Student: How can a nanobody recognize a surface where greasy side chains lie among charged ones that prefer water? The target is a Spirochaetota polymerase nucleotidyl transferase domain-containing protein.

Target: MDPAVSYFSTLLRKKLSSNLKEVMLFGSRAREDHHEGSDYDFLIILDRKNKDIIKLIREIEIDFLNKYDTVSASIIYDESEWEKRKTFPIGINILREGKKI

Starting nanobody: QVQLQESGGGLVQAGGSLRLSCAASAAFFSSLNFGWYRQAPGKERAAAAAAASDGSTNAADSVKGRFTISRDNAKNTVYLQMNSLKPEDTAVYYCAADSVYDPDAFYWGQGTQVTVSS

The predicted pose of the binder on its target:
């Protein structure tokens, strides 16, 4: 597993604990058709979504940028939002190409 | 603020081809993800193909190799090329769009009928 992905996943699990239901990598990094400067695209599924949790995730993204000099971008849903979005264009792409991390 | 209008449906014999178009009125067309969905009589609406804003595409297993989604940012148009059509492809086909940056932004077209005769 890419060390940057492992770091992101480990930090998310540490900070969010049981509130983190799933984290997935998608996009060019998951397809392995990226270039060196490509963003990391993450899907984060939470038990409970609120502004404090979102702020914490944004802080993790800043830490990621500082450590790896590469942008990470996260889509953040709770479980009910994800069930709806699975059938939307974004959800179809993630389900096809995404990797659980 | 995003309006989607499908066209290109019609009656075609099995084994034939059709090309559907989805014209989008959107200032930020290149940042949207698009999908083609279909609803056969008595069935739930299901995804057929999707194109992400980064240019990647996906197709449902039932249509993989036969249907190809593409987009033309200059014309604000998304296409579905349907080849080797089968009677089970008969459905109303809908264009849809969403954005990774606004998870509440989701847009449907009105639909276009495709009928494949045996």
């Amino acid at each position: 597993m890419d060390p940057a992905v492992s770091y992101f996943s480990t930090l998310l699990r540490k900070k969010l604990s049981s509130n983190l239901k799933e984290v997935m990598l998608f996009g060019s990094r998951a397809r392995e058709d990226h270039h060196e400067g490509s963003d990391y695209d993450f899907l984060i599924i939470l038990d409970r979504k609120n502004k404090d949790i979102i702020k914490l995730i944004r802080e993790i993204e800043i830490d990621f940028l500082n450590k790896y000099d590469t942008v990470s971008a996260s889509i953040i849903y709770d479980e009910s939002e994800w069930e709806k979005r699975k059938t939307f264009p974004i959800g179809i792409n993630i389900l096809r190409e995404g990797k659980k991390i | 603020q995003v309006q989607l209008q499908e066209s290109g449906g019609g009656l075609v014999q099995a084994g034939g081809s059709l090309r559907l178009s989805c014209a989008a009125s959107a200032a930020f067309f290149s940042s949207l993800n698009f999908g083609w969905y279909r609803q056969a009589p008595g069935k739930e609406r299901a995804a057929a193909a999707a194109a992400a804003s980064d240019g990647s595409t996906n197709a449902a297993d039932s249509v993989k190799g036969r249907f190809t989604i593409s987009r033309d940012n200059a014309k604000n148009t998304v296409y579905l090329q349907m080849n080797s059509l089968k009677p089970e492809d008969t459905a109303v086909y809908y264009c849809a769009a969403d954005s990774v940056y606004d998870p509440d932004a989701f847009y449907w077209g009105q639909g276009t009928q495709v009928t494949v005769s045996s």

Tutor: It must cover nonpolar groups without stranding charges. Every structure and binding outcome here is computed, not measured.

Student: The start has no reliable pose, so its contacts are unknown. Following V100P and F106L in the binder's CDR3 loop, how does binding compare?

Tutor: It is predicted to bind better, and becomes our reference. P100 meets target I75 and I90, with a backbone hydrogen bond to Y77, while L106 lies against target K84, R85 and F88. Either mutation could be responsible.

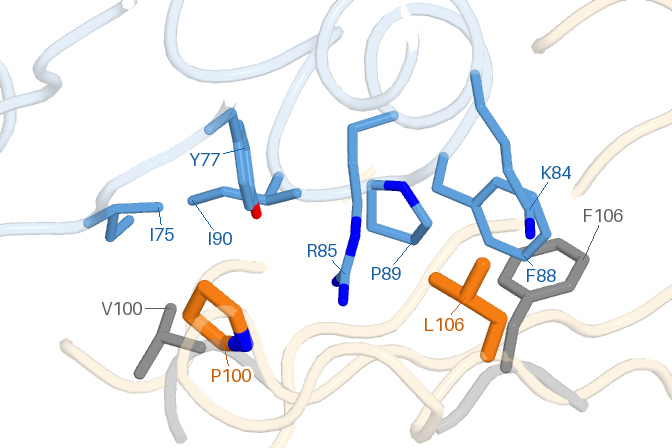
V100P and F106L by target I75, Y77, R85, F88 and I90, with old side chains gray, new ones orange and target residues blue. These views use one predicted model apiece and draw its polar contacts as dashes; the text follows the consensus of the predictions, so the two can differ.

Student: Binder P103 grazes target E81 and R85. Does P103A improve recognition?

Tutor: No, predicted recognition worsens. Alanine only brushes R85, and losing proline's ring may slacken the loop. Proline stays.

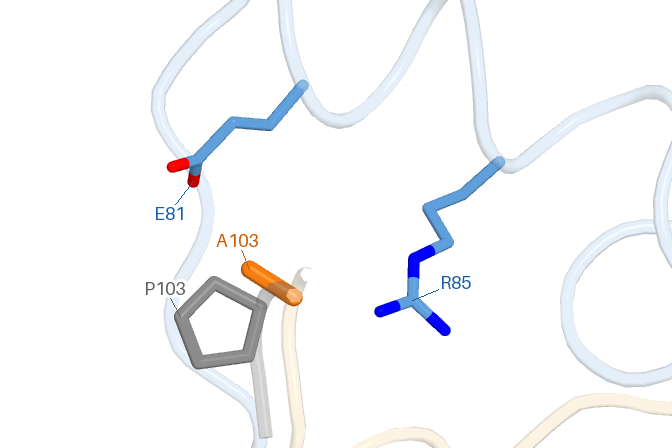
P103A beside target E81 and R85.

Student: In CDR2, N58 rests against target R96. Could N58L cost some grip?

Tutor: No, the modelled grip stays about as before. Leucine reaches target I92, N93 and R96, but the extra contact brings no evident benefit, so N58 remains.

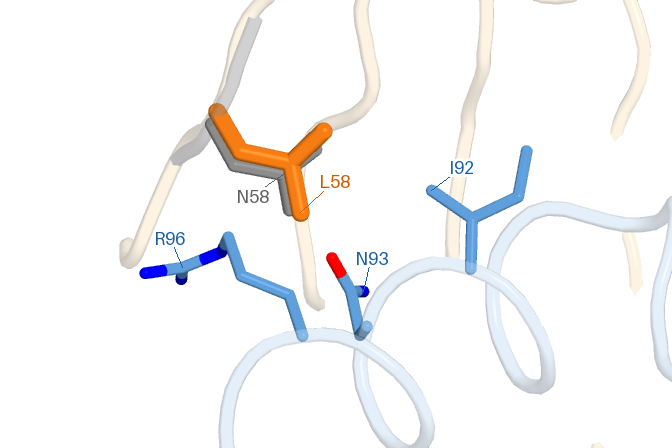
N58L with target I92, N93 and R96.

Student: Binder P100 touches target I75 and I90 and bonds to Y77. Does P100I do anything?

Tutor: Yes, it weakens predicted binding. Isoleucine keeps only I75, and despite gains elsewhere, binder Y101, D102 and L106 each lose a contact. We keep proline, which probably shapes the loop.

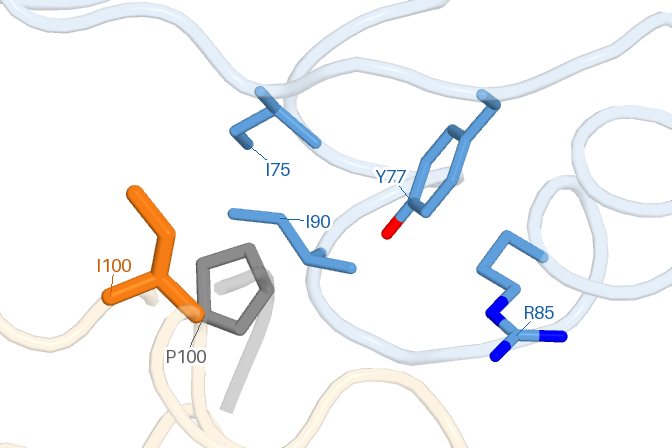
P100I among target I75, Y77, R85 and I90.

Student: In CDR1, F34 and G35 each skim target P89. After F34L and G35D, how does the candidate compare?

Tutor: It is predicted to bind far worse than the reference, with no dependable pose. Both are dropped. Either might disturb the nanobody's own packing.

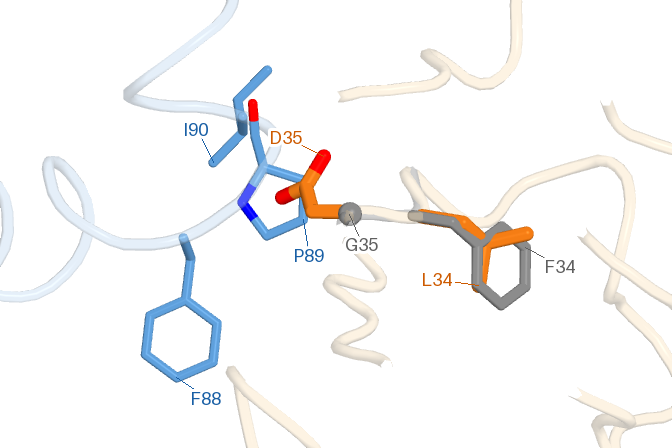
F34L and G35D overlaid on the earlier pose, near target F88, P89 and I90.

Student: Binder L106 contacts target K84, R85 and F88. Does L106Y confer better recognition?

Tutor: No, computed recognition worsens. Tyrosine retains only F88, although binder D98 gains a salt bridge to target R85. The ring may fit less well than leucine, which stays.

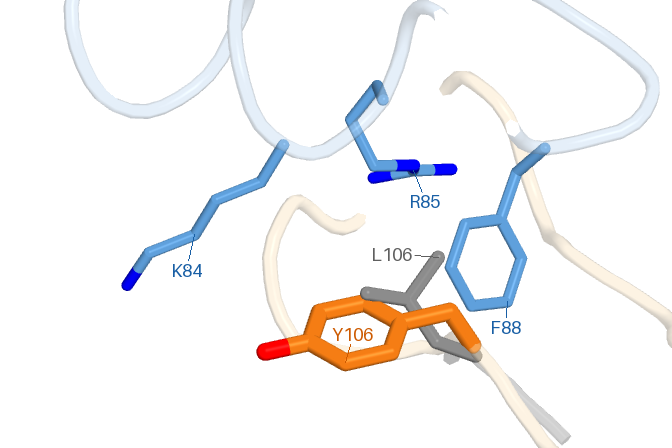
L106Y against target K84, R85 and F88.

Student: Binder Y107 hardly reaches target F88. Could Y107D loosen the grip?

Tutor: Yes, the predicted grip loosens greatly, and no convincing pose emerges. So faint a contact doesn't explain that. We retain tyrosine.

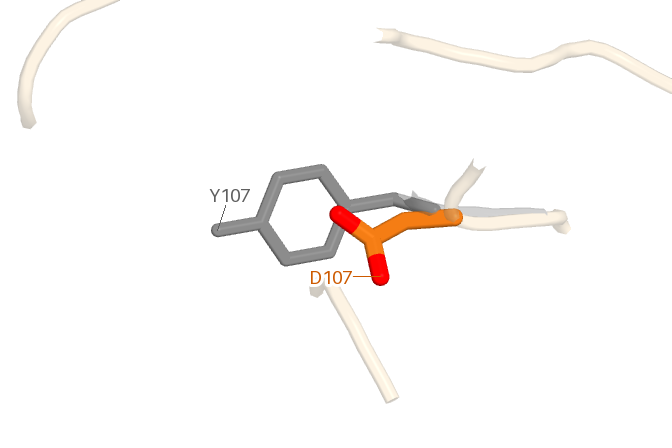
Y107D overlaid on the earlier pose, with no target residue close enough to draw.

Student: Binder S99 hydrogen-bonds through its backbone to target R85. Does S99D affect binding at all?

Tutor: Yes, it strengthens predicted binding, and joins the reference. The backbone bond is unchanged, so contacts don't explain the gain. Perhaps negative charge suits this basic stretch of the target.

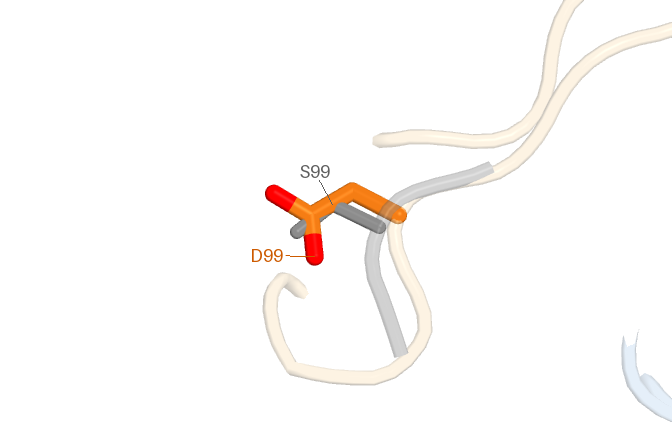
S99D, with no target residue within drawing range.

Student: Back to binder Y107 and its light touch on target F88. How does Y107N compare?

Tutor: It is expected to bind far worse, so tyrosine stays. Asparagine still grazes F88, but the pose shifts and binder Y37 leaves target P89. Since both charged and neutral replacements suffer, the ring may support the binder's shape.

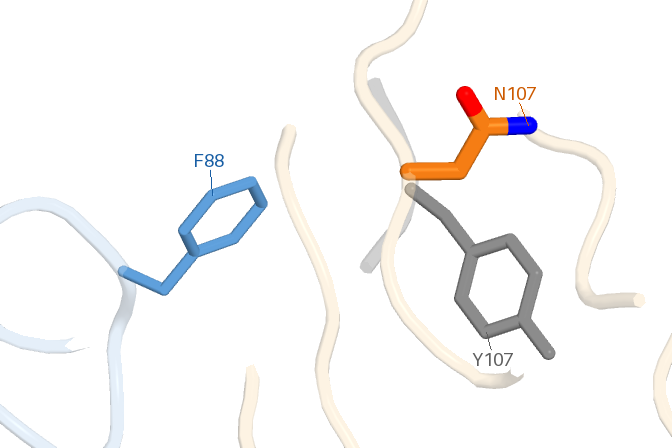
Y107N near target F88.

Student: Binder L106 sits against target K84, R85 and F88. Does L106R improve recognition?

Tutor: No, predicted recognition falls sharply, leaving no trustworthy pose. Positive charge beside K84 and R85 is plausibly repelled, and arginine, like tyrosine, may be too large. Leucine remains.

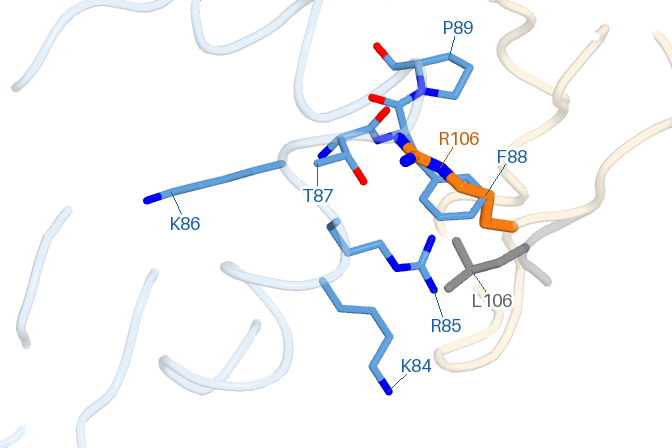
L106R overlaid on the earlier pose, along target K84 through P89.

Student: Binder A97 lightly touches target F88 and P89. Could A97P cost grip?

Tutor: Yes, the modelled grip loosens greatly, without a credible pose. Proline removes a backbone NH and may distort the strand entering CDR3. We keep alanine.

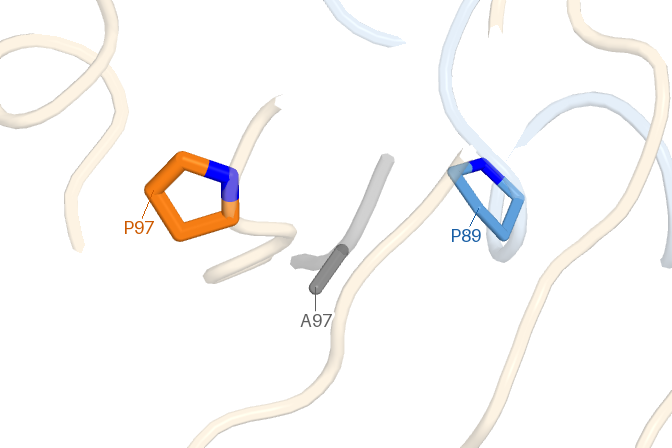
A97P near target P89.

Student: Binder D98 lies against target F88, P89 and I90, hydrogen-bonding to the I90 backbone. Does D98E change anything?

Tutor: Yes, predicted binding strengthens, making this the reference. Glutamate keeps those contacts and adds a salt bridge to target R85, probably through its longer reach. Elsewhere, binder A50, S56 and N58 gain contacts, while Y37 and A47 lose some.

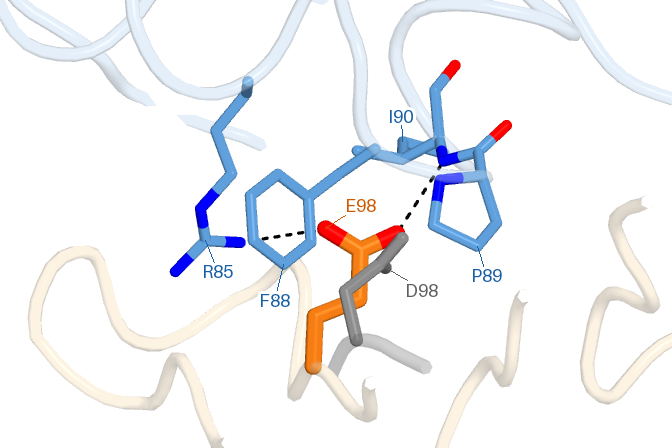
D98E with target R85, F88, P89 and I90.

Student: Binder P103 now rests on target Y77 and E81, with a backbone bond to R85. Following P103E, how does binding compare?

Tutor: It is predicted to be worse, so proline stays. Glutamate forms a salt bridge with target K49 and still touches E81, but loses Y77 and R85. As with alanine, the loop may miss proline's rigidity.

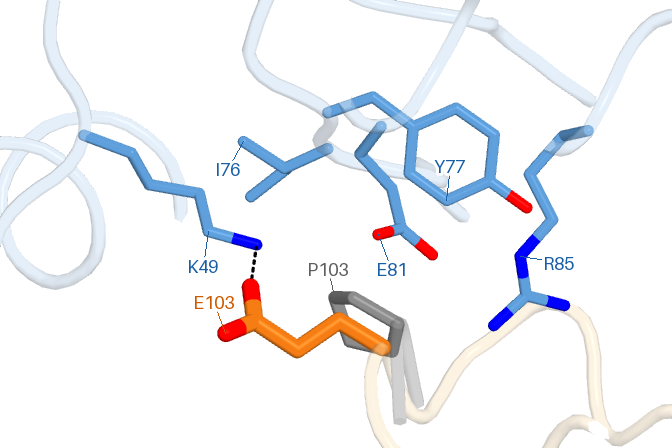
P103E among target K49, Y77, E81 and R85.

Student: Binder F34 skims target P89, while E98 links target R85 with F88, P89 and I90. Do F34I and E98Y improve recognition?

Tutor: No, computed recognition is far worse, with no reliable pose, and neither is kept. Losing the acid could matter, but its effect can't be separated from F34I.

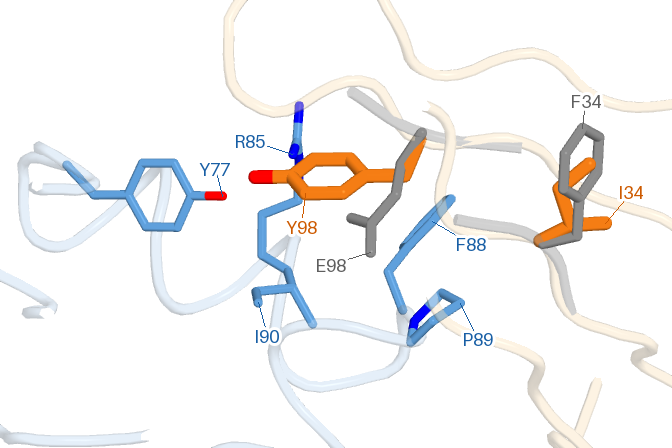
F34I and E98Y overlaid on the earlier pose, near target Y77, R85, F88, P89 and I90.

Student: Binder N58 now touches target I92 and R96 and hydrogen-bonds to N93 and R96, while E98 pairs with target R85. Could N58L with E98D cost grip?

Tutor: Yes, the predicted grip loosens, and the reference stands. Leucine contacts target I92, N93 and R96 without hydrogen bonds, and aspartate loses the salt bridge. The earlier D98E result points toward the shorter acid, though leucine may contribute.

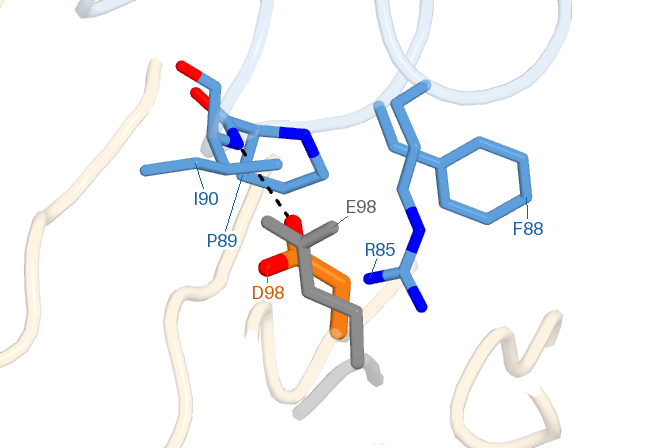
E98D beside target R85, F88, P89 and I90.

Student: In CDR2, A52 just reaches target N93. Does A52L do anything?

Tutor: Yes, it strengthens modelled binding and enters the reference. Leucine covers target P89 and N93. That packing apparently outweighs the loss of hydrogen bonds from binder S56 and N58 to target N93, and of N58's contact with target I92.

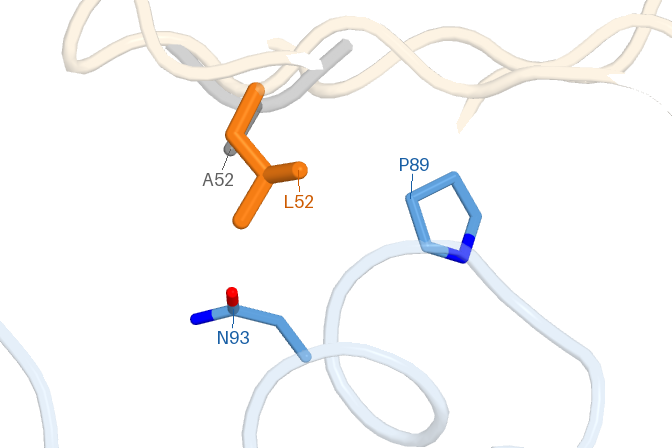
A52L against target P89 and N93.

Student: That leaves binder N58 touching only target R96. Following N58L here, how does the candidate compare?

Tutor: It is predicted to bind comparably. Leucine again spans target I92, N93 and R96, suggesting that more nonpolar surface here adds little. N58 stays.

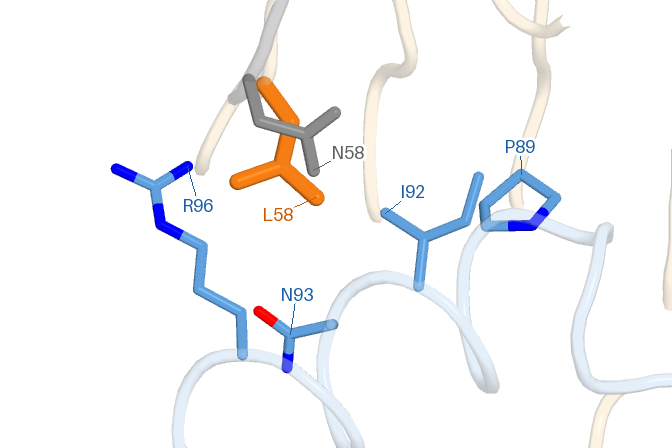
N58L with target P89, I92, N93 and R96.

Student: Which design comes out best overall?

Tutor: The one carrying A52L, D98E, S99D, V100P and F106L. It is predicted to bind far better than the start, with a confidently modelled interface.

Final nanobody: QVQLQESGGGLVQAGGSLRLSCAASAAFFSSLNFGWYRQAPGKERAAAAAALSDGSTNAADSVKGRFTISRDNAKNTVYLQMNSLKPEDTAVYYCAAEDPYDPDALYWGQGTQVTVSS

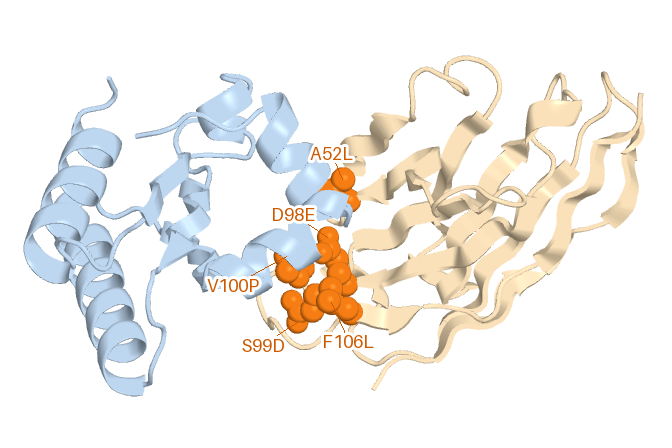
The final complex, with the target pale blue, the binder pale orange and side chains that differ from the start as orange spheres.

Student: So what does this target want from a binder?

Tutor: The predictions favor covering target F88, P89 and I90 while giving neighboring R85 polar partners. CDR3 does most of this. Glutamate at binder 98 serves both needs, and the backbones of binder 99, 102, 103 and 105 also bond to R85. Prolines at 100 and 103 probably hold that loop in shape, and aspartate is preferred to serine at 99.

For packing, they favor leucine at binder 106, against target R85 and F88, and at 52, against target P89 and N93. The framework helps too, with binder W108 on target F88 and binder Y37 bonding to the backbone of target T87. Binder 58 accepts asparagine or leucine.

They disfavor tyrosine or arginine at binder 106, proline at 97, small polar replacements for Y107, and the paired mutations involving F34. Even a residue that scarcely meets the target can be important to predicted binding.